User: How does this starting minibinder sit on its target, N-acetyl-gamma-glutamyl-phosphate reductase from Bacillales?

Starting design: GRAERLSKLYKKDPKKINRKIARRTVRQLKRLADQLYRLAAEASGEDKLIVLKVIMDVHEIGGPALDQLFEEEGPDPDDSFAELDALLDDDN

Target: MKAVIIGATGYGGLELIRLLQSHPQIDALSCVSTSQSGEAIAKIYPHLTHMKSRLEALEIDQLVQGDELIFFATPHGVSSQLAPSFIEKGCVVIDLSGDFRLPGDEYRQWYQREPAPPQWQKKSIYGLTEWVDDTILDASLIANPGCFATASLLAILPLLKHQLIEPRLVIDGKTGVSGAGRTADATFIFSELNENIRPYRVVGHQHIPEMERYAKLFSGQPEVLITFTPHLVPMTRGMIVTIYAHVRPEYQAFDFNEVYQTYYEKSPFIRLFPNGFPQSKHVQGSNFCDIGWSFDQRTNQLIIIAAIDNLVKGAAGQAIQNANLRFGYPQESGLLFSPLSP

The two are predicted to dock like this:
């Protein structure tokens, strides 16, 4: 299988390069850049000095013949306009951006960008890999979930599907400024975040409509509403979400571990902590999503904490899981990295 | 004048001036990118593809700093084309 990474010089693209180099079914990789085509990857990214390949130009007829796997690791607003051209040539597209996660009107509202033509905007499969159905097996366009949406949905869907919790949720999100501390550009960003925690996009984050839509669709609960407050924290990688859910009265003595085990028994990247709480450090560099919880009888609240690496399970790692499912590869192919703790 | 004001600020904290310059540069790139996204929405055919390539170039030039600024703030509500018009000016 030949893979093509559009947007190879961003952090999503770099993580795809890291993971795909060890993928046993991917034997050719094209890394695309518009401004730096022709340059050696090693020259731009010294940590990739072992790579001998060069960045390629965005020339669709030169990149693909029609049987390639295309990853879009582009900014929001790009893949909605370009992905159809690759699909029309016969390629399978996995989009790491938010461009295909929402219907066109919601996309326009929350991203303030032009959606794809309606026939393409409607055809994407939302690739939350632990919950996606068999439509992924013949999909030509897969919308890779957002990072906060991944952590949050994996934590809440078993509970919502079994109607154990009320469908009004409060979610606090904490994310690192991924990779920002490793370059000169990142130094300028980190000088603003040093020893500081900052909320952003309060009530306006694009993952809110994404979480609500797919919580409703996967759980069958049409009334799901999510209050979400994201924060930037001074970490290079990692994400924690804390979820507060009101338990329905008839389930106050319920063993929540049983419902999580039912849905995630065969999910190799979900780790369950019925008697503890995950930490971002324990998933760093890996494709794991760690979920822990505690029921507070005094308030009738289930407190759920999920941790992921936002660049792996929250981005490139899930995109590769989606590729594995789409092409019938082992789900874990290219993803068997242990966490980097310390 | 301006030279004296800049000199006084630089003598107090040279790194603060560098941070101010970096922030202004990244924000100028973001304004340009937002204008280009609006232009792409109006464009068609080969012109749209070229505008999309320019958008990708701006993000690659701006790097992680620009991408993080888009993550934090979203699109600029200003509907002008001032940064794009300055880029298209043949005098520079």
């Amino acid at each position: 299988m030949k893979a093509v990474i559009i947007g190879a010089t961003g952090y999503g693209g770099l993580e795809l390069i890291r993971l795909l180099q060890s993928h046993p079914q991917i034997d050719a990789l094209s890394c695309v850049s518009t401004s730096q085509s022709g340059e050696a990857i090693a020259k731009i990214y010294p940590h990739l000095t072992h790579m001998k390949s060069r960045l390629e130009a965005l020339e669709i007829d030169q990149l693909v013949q029609g049987d390639e796997l295309i990853f879009f690791a582009t900014p929001h607003g790009v893949s909605s306009q370009l992905a159809p051209s690759f699909i029309e040539k016969g390629c399978v597209v996995i989009d790491l951006s938010g461009d295909f996660r929402l219907p066109g009107d919601e996309y326009r509202q929350w991203y303030q960008r032009e959606p794809a033509p309606p026939q393409w905007q409607k055809k994407s499969i939302y690739g939350l890999t632990e919950w996606v159905d068999d439509t992924i097996l013949d999909a030509s366009l897969i919308a890779n979930p957002g990072c906060f949406a991944t952590a949050s949905l994996l934590a809440i869907l078993p509970l919502l599907k079994h109607q154990l919790i009320e469908p009004r949720l409060v979610i606090d999100g904490k994310t690192g400024v991924s990779g920002a501390g490793r370059t000169a550009d990142a130094t300028f960003i980190f000088s603003e975040l040093n020893e500081n925690i900052r909320p952003y996009r309060v009530v306006g984050h694009q993952h809110i409509p994404e979480m609500e839509r797919y919580a409703k669709l996967f759980s069958g609960q049409p009334e799901v509403l999510i209050t979400f407050t994201p924060h930037l924290v001074p970490m290079t990688r990692g994400m924690i979400v804390t979820i507060y859910a009101h338990v329905r009265p008839e389930y106050q003595a319920f063993d929540f571990n049983e419902v999580y085990q039912t849905y995630y028994e065969k999910s190799p990247f979900i780790r369950l902590f019925p008697n503890g709480f995950p930490q971002s450090k324990h998933v760093q560099g890996s494709n794991f999503c760690d979920i822990g919880w505690s029921f507070d009888q005094r308030t009738n609240q289930l407190i759920i904490i999920a941790a992921i690496d936002n660049l792996v399970k929250g981005a490139a790692g899930q995109a590769i899981q989606n590729a594995n499912l789409r092409f019938g590869y082992p789900q874990e192919s290219g993803l068997l990295f242990s966490p980097l703790s310390p | 004048g301006r030279a004296e004001r800049l000199s006084k600020l630089y003598k107090k904290d040279p790194k603060k001036i560098n941070r101010k310059i970096a922030r202004r540069t990244v924000r100028q790139l973001k304004r340009l990118a937002d204008q280009l996204y609006r232009l792409a929405a109006e464009a068609s055919g080969e012109d749209k593809l070229i505008v999309l390539k320019v958008i990708m170039d701006v993000h690659e030039i701006g790097g992680p700093a620009l991408d993080q600024l888009f993550e934090e703030e979203g699109p600029d509500p200003d509907d002008s084309f001032a940064e794009l018009d300055a880029l298209l000016d043949d005098d520079n």

Model: Binder helix 4 lies against target S33, T34, S35, L58 and V78. Helix 3 reaches target H76 and R113, while helix 5 meets target R198, Y200 and H205. All structures and binding outcomes here are computed, not measured.

User: Binder D57 hydrogen-bonds to target T34 and S35. What does D57S do?

Model: Predicted binding is about the same, so the start remains the working design. Serine loses the bond to S35 but keeps those to T34, which apparently suffice.

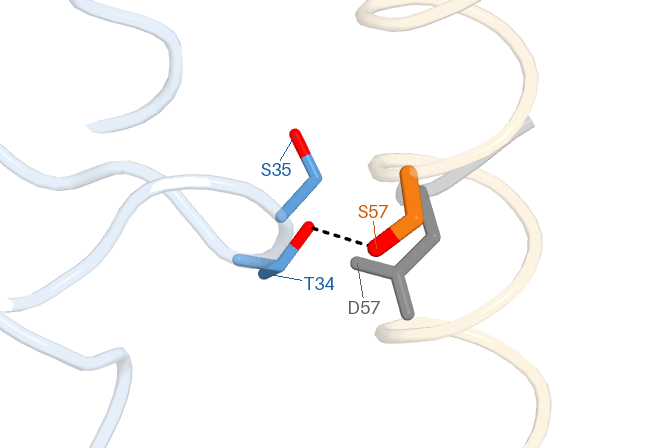
D57S beside target T34 and S35, with the old side chain gray, the new one orange and target residues blue. Throughout, dashed lines are the polar contacts of just the one model drawn; the discussion ignores those that don't recur across predictions.

User: Binder H59 rests against target P75. What about H59F?

Model: The calculation strongly disfavors it, and no reliable pose emerges. Phenylalanine is larger and lacks histidine's polar nitrogens, but the original contact does not explain the loss.

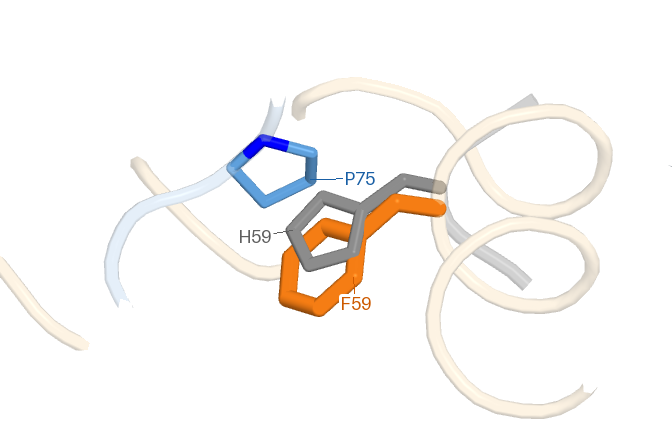
H59F beside target P75.

User: Binder F70 hydrogen-bonds through its backbone to target R201. How does F70A fare?

Model: Predicted binding is far weaker, with no dependable placement. Alanine retains the backbone groups, so the ring may matter for holding helix 5 in position.

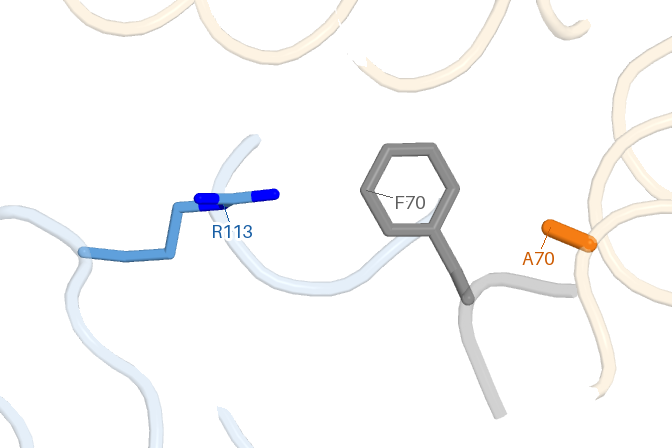
F70A laid onto the earlier pose, near target R113.

User: And E71I, where the binder's glutamate hydrogen-bonds to target Y200 and H205?

Model: This candidate is predicted to bind much more weakly, and its pose is uncertain. Isoleucine's side chain cannot accept hydrogen bonds, a likely cause.

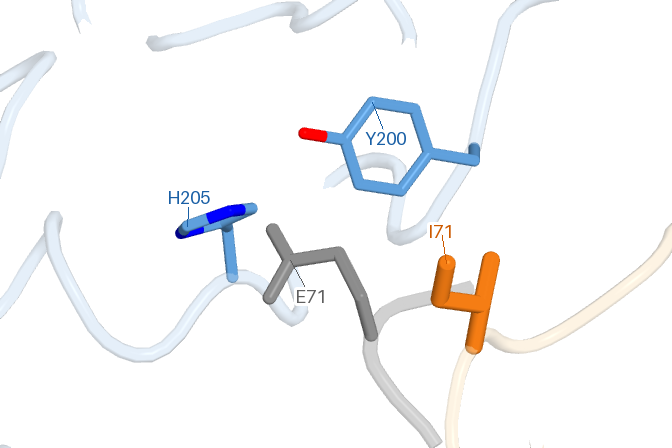
E71I laid onto the earlier pose, near target Y200 and H205.

User: Binder M56 nestles among target T34, L58 and V78. What happens with M56Q?

Model: It is heavily disfavored, leaving no convincing complex. Glutamine has similar length, but its polar amide probably suits this largely hydrophobic patch poorly.

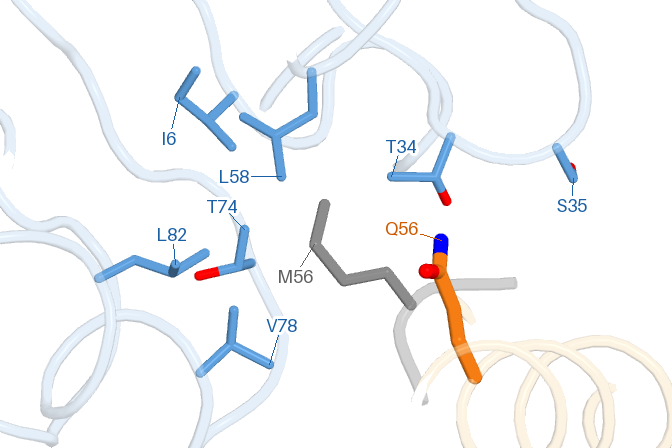
M56Q laid onto the earlier pose, among target residues including T34, L58 and V78.

User: Binder A41 touches target E114, D57 bonds to target T34 and S35, and E72 forms a salt bridge with target R198. What about A41L+D57L+E72R?

Model: Predicted binding is much weaker, without a settled pose. Placing arginine beside R198 could cause repulsion, though either leucine might also contribute.

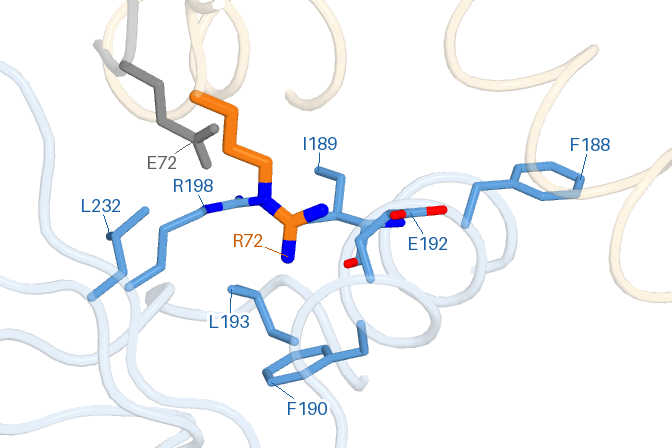
E72R laid onto the earlier pose, near target residues including R198 and L232.

User: The binder's own P75, in a loop, touches target Q112 and R113. How does P75L do?

Model: It is predicted to bind more weakly. The binder adopts a different pose in which leucine makes no lasting contact, so it may fit this polar surface poorly.

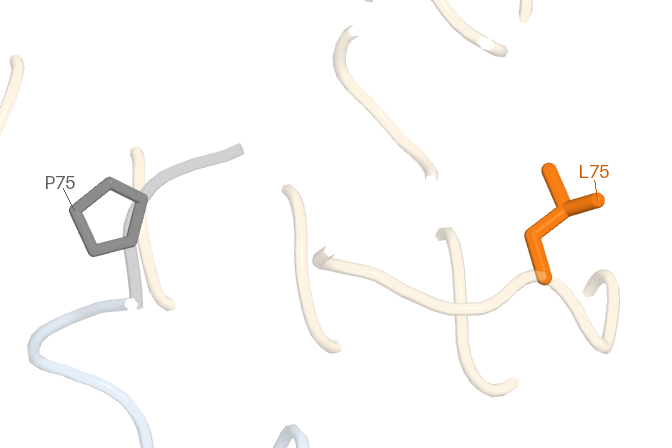
P75L, with the old binder laid onto the new pose.

User: Binder D34 forms a salt bridge with target R113. What does D34T do?

Model: The calculation disfavors it. Threonine has no stable target contact, and binder E71 loses its hold on target Y200. Removing the charge pair probably loosens the fit.

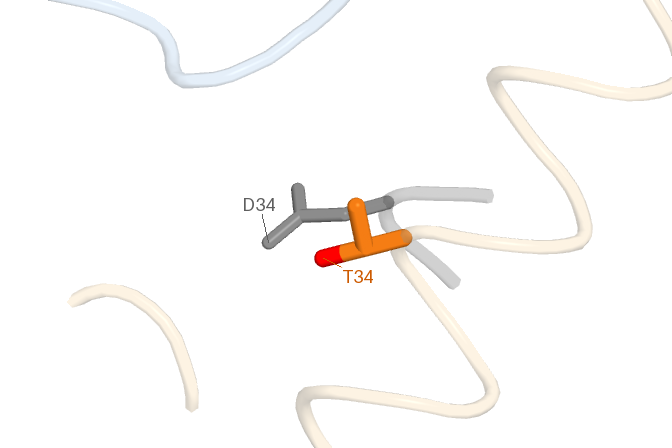
D34T, with the old binder laid onto the new pose.

User: What about R23K+Y37F+D57S? Binder R23 has no regular partner, Y37 bonds to the backbone of target H76, and D57 bonds to target T34 and S35.

Model: Predicted binding is weaker. Phenylalanine still touches target G77 and R113, but the H76 bond disappears and the pose shifts. The missing hydroxyl is a suspect, though this candidate does not isolate it.

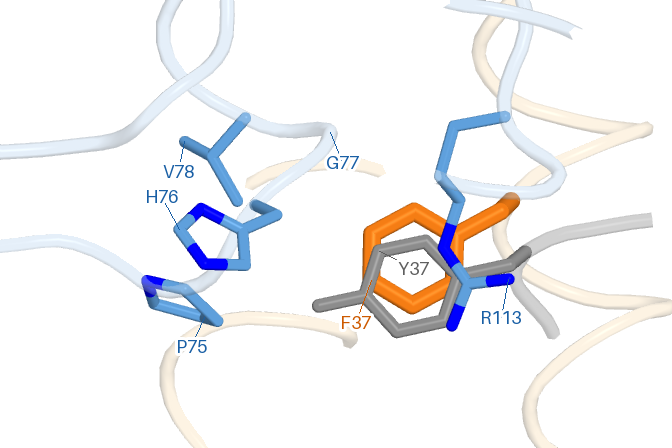
Y37F near target H76, G77 and R113.

User: Binder G74, in a loop, only grazes target R201. And G74K?

Model: It is strongly disfavored, with no trustworthy pose. The loop may need glycine's flexibility, or lysine may be repelled by nearby target arginines.

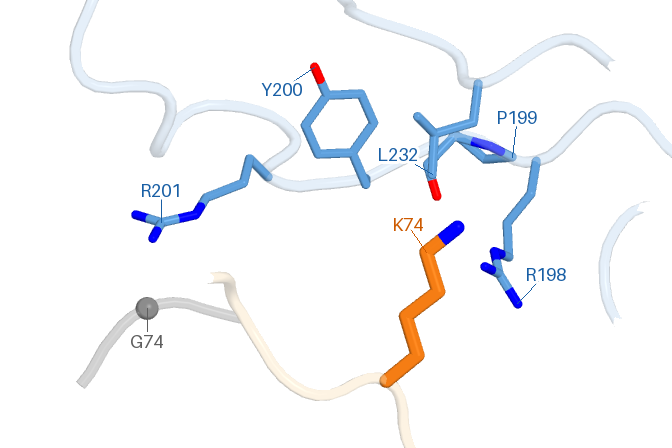
G74K laid onto the earlier pose, near target R198, Y200 and R201.

User: What does Y37F do alone, given the tyrosine's contacts with target H76, G77 and R113?

Model: Predicted binding is far weaker. The ring contacts survive, but again the H76 bond goes and the binder shifts, suggesting that the hydroxyl anchors it. Why the earlier combination suffers less is unclear. The start is still the working design.

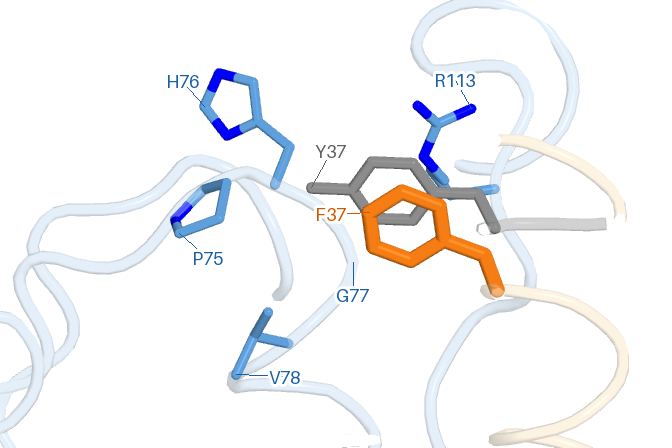
Y37F beside target H76, G77 and R113.

User: How about L29Q+D57S+P77L? Binder L29 and P77 lack stable target contacts, while D57 bonds to target T34 and S35.

Model: This candidate is predicted to bind much more tightly and becomes the working design. Binder L77 reaches target Q112, S57 keeps the bonds to target T34, and Q29 has no lasting partner. Binder Y37, K48 and M56 gain packing against target H76, Q81 and T74, respectively. Closer seating may explain the gain, but no single mutation can take the credit.

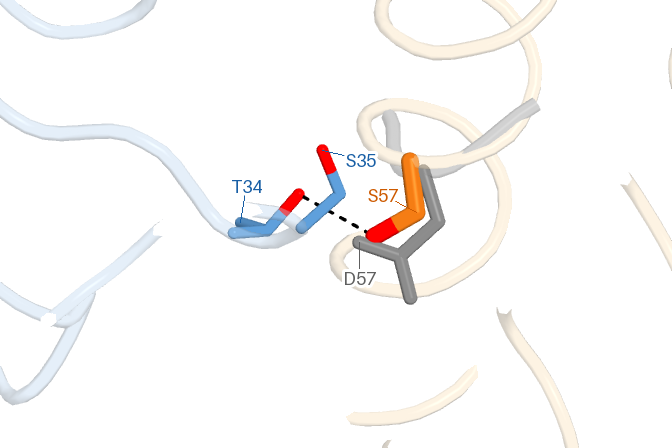
D57S beside target T34 and S35.

User: Binder I55 brushes target V78, E60 hydrogen-bonds to target S33, T34 and S35, and I61 touches that same S35. What does I55S+E60P+I61V do?

Model: Predicted binding is far weaker, and no pose is credible. Proline removes the carboxylate and probably distorts helix 4, although the other mutations may share responsibility.

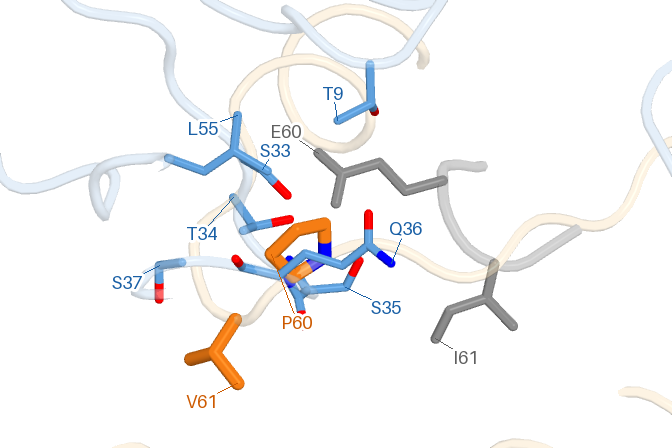
E60P+I61V laid onto the earlier pose, near target S33, T34 and S35.

User: Binder R24 sits in a loop without a consistent target contact. What about R24M?

Model: The calculation favors it, so it joins the working design. Methionine has no consistent contact either, but binder E71 regains a bond to target H205, and the backbone of binder E73 bonds to target R201. The effect seems indirect, and its cause is unclear.

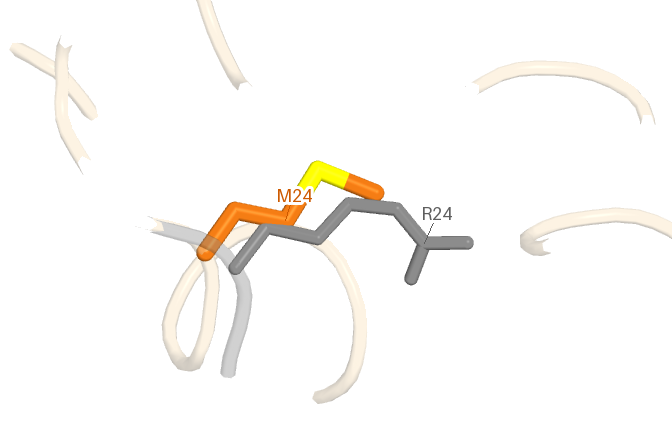
R24M, with no target residue close enough to draw.

User: Binder P75 lies against target Q112 and R113. How does P75E fare?

Model: Predicted binding hardly changes, and the working design keeps proline. Glutamate preserves both contacts and bonds to target Q206, while binder E73 loses its backbone bond. Proline itself therefore seems dispensable here if the contacts survive.

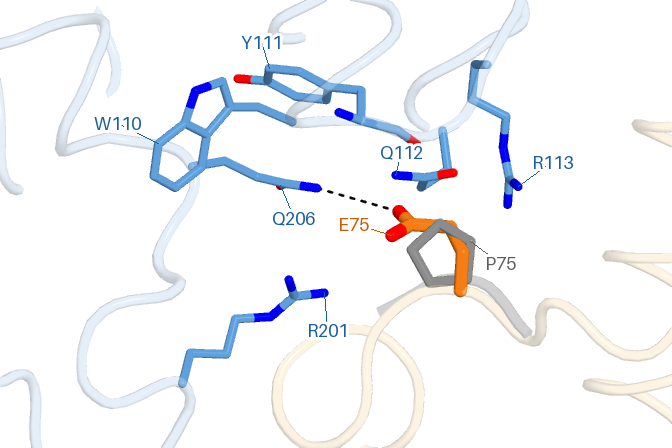
P75E near target Q112, R113 and Q206.

User: Binder H59 still touches target P75. What does H59F do in this working design?

Model: Predicted binding is essentially unchanged, so it is not adopted. Phenylalanine keeps the contact. Its heavy cost in the starting design suggests that tolerance depends on the rest of the binder.

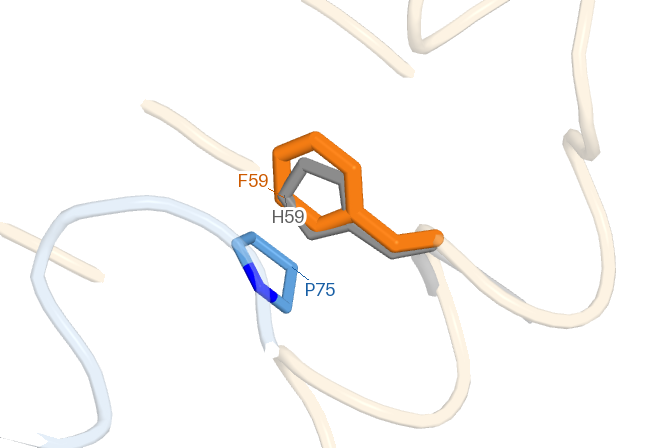
H59F beside target P75.

User: And R5K+H59F+L77P? Binder R5 has no stable partner, H59 touches target P75, and L77 touches target Q112.

Model: The calculation finds little difference, and the working design stays. Binder K5 remains unengaged and F59 keeps its contact, while the restored proline loses target Q112. That hints that L77 is not essential to the earlier gain.

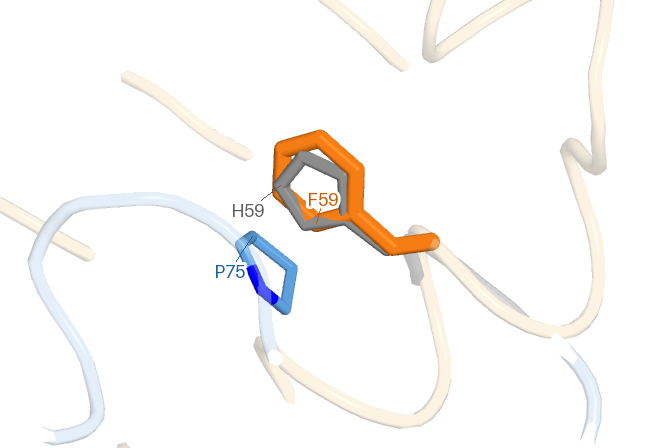
H59F next to target P75.

User: Which design comes out best overall?

Model: It carries R24M+L29Q+D57S+P77L and is predicted to bind far more tightly than the start, with a confidently modelled interface.

Final design: GRAERLSKLYKKDPKKINRKIARMTVRQQKRLADQLYRLAAEASGEDKLIVLKVIMSVHEIGGPALDQLFEEEGPDLDDSFAELDALLDDDN

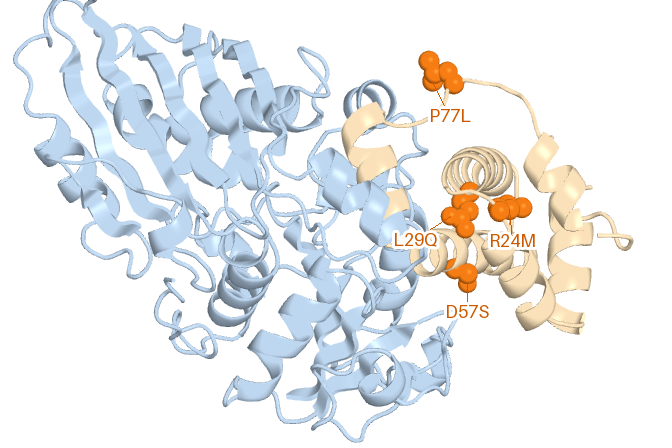
The final complex, with the target pale blue, the binder pale orange and side chains that differ from the start as orange spheres.

User: What does this target want from a binder?

Model: The predictions favor hydrophobic methionine at binder position 56, against target L58 and V78, and tyrosine at 37, with its hydroxyl on the backbone of target H76. They favor carboxylates at 34, for target R113, and at 71, for target Y200 and H205. Binder E60 and E72 also look worth keeping, for target S33 to S35 and R198, though they change only in combinations.

Binder position 57 accepts serine or aspartate, and in the improved design 59 accepts phenylalanine and 75 glutamate. Methionine at 24 is favored despite lacking a direct contact. The calculation argues against trimming binder F70 to alanine, putting lysine at 74 or leucine at 75, making 56 polar, or stripping the polar groups from 34, 37 and 71.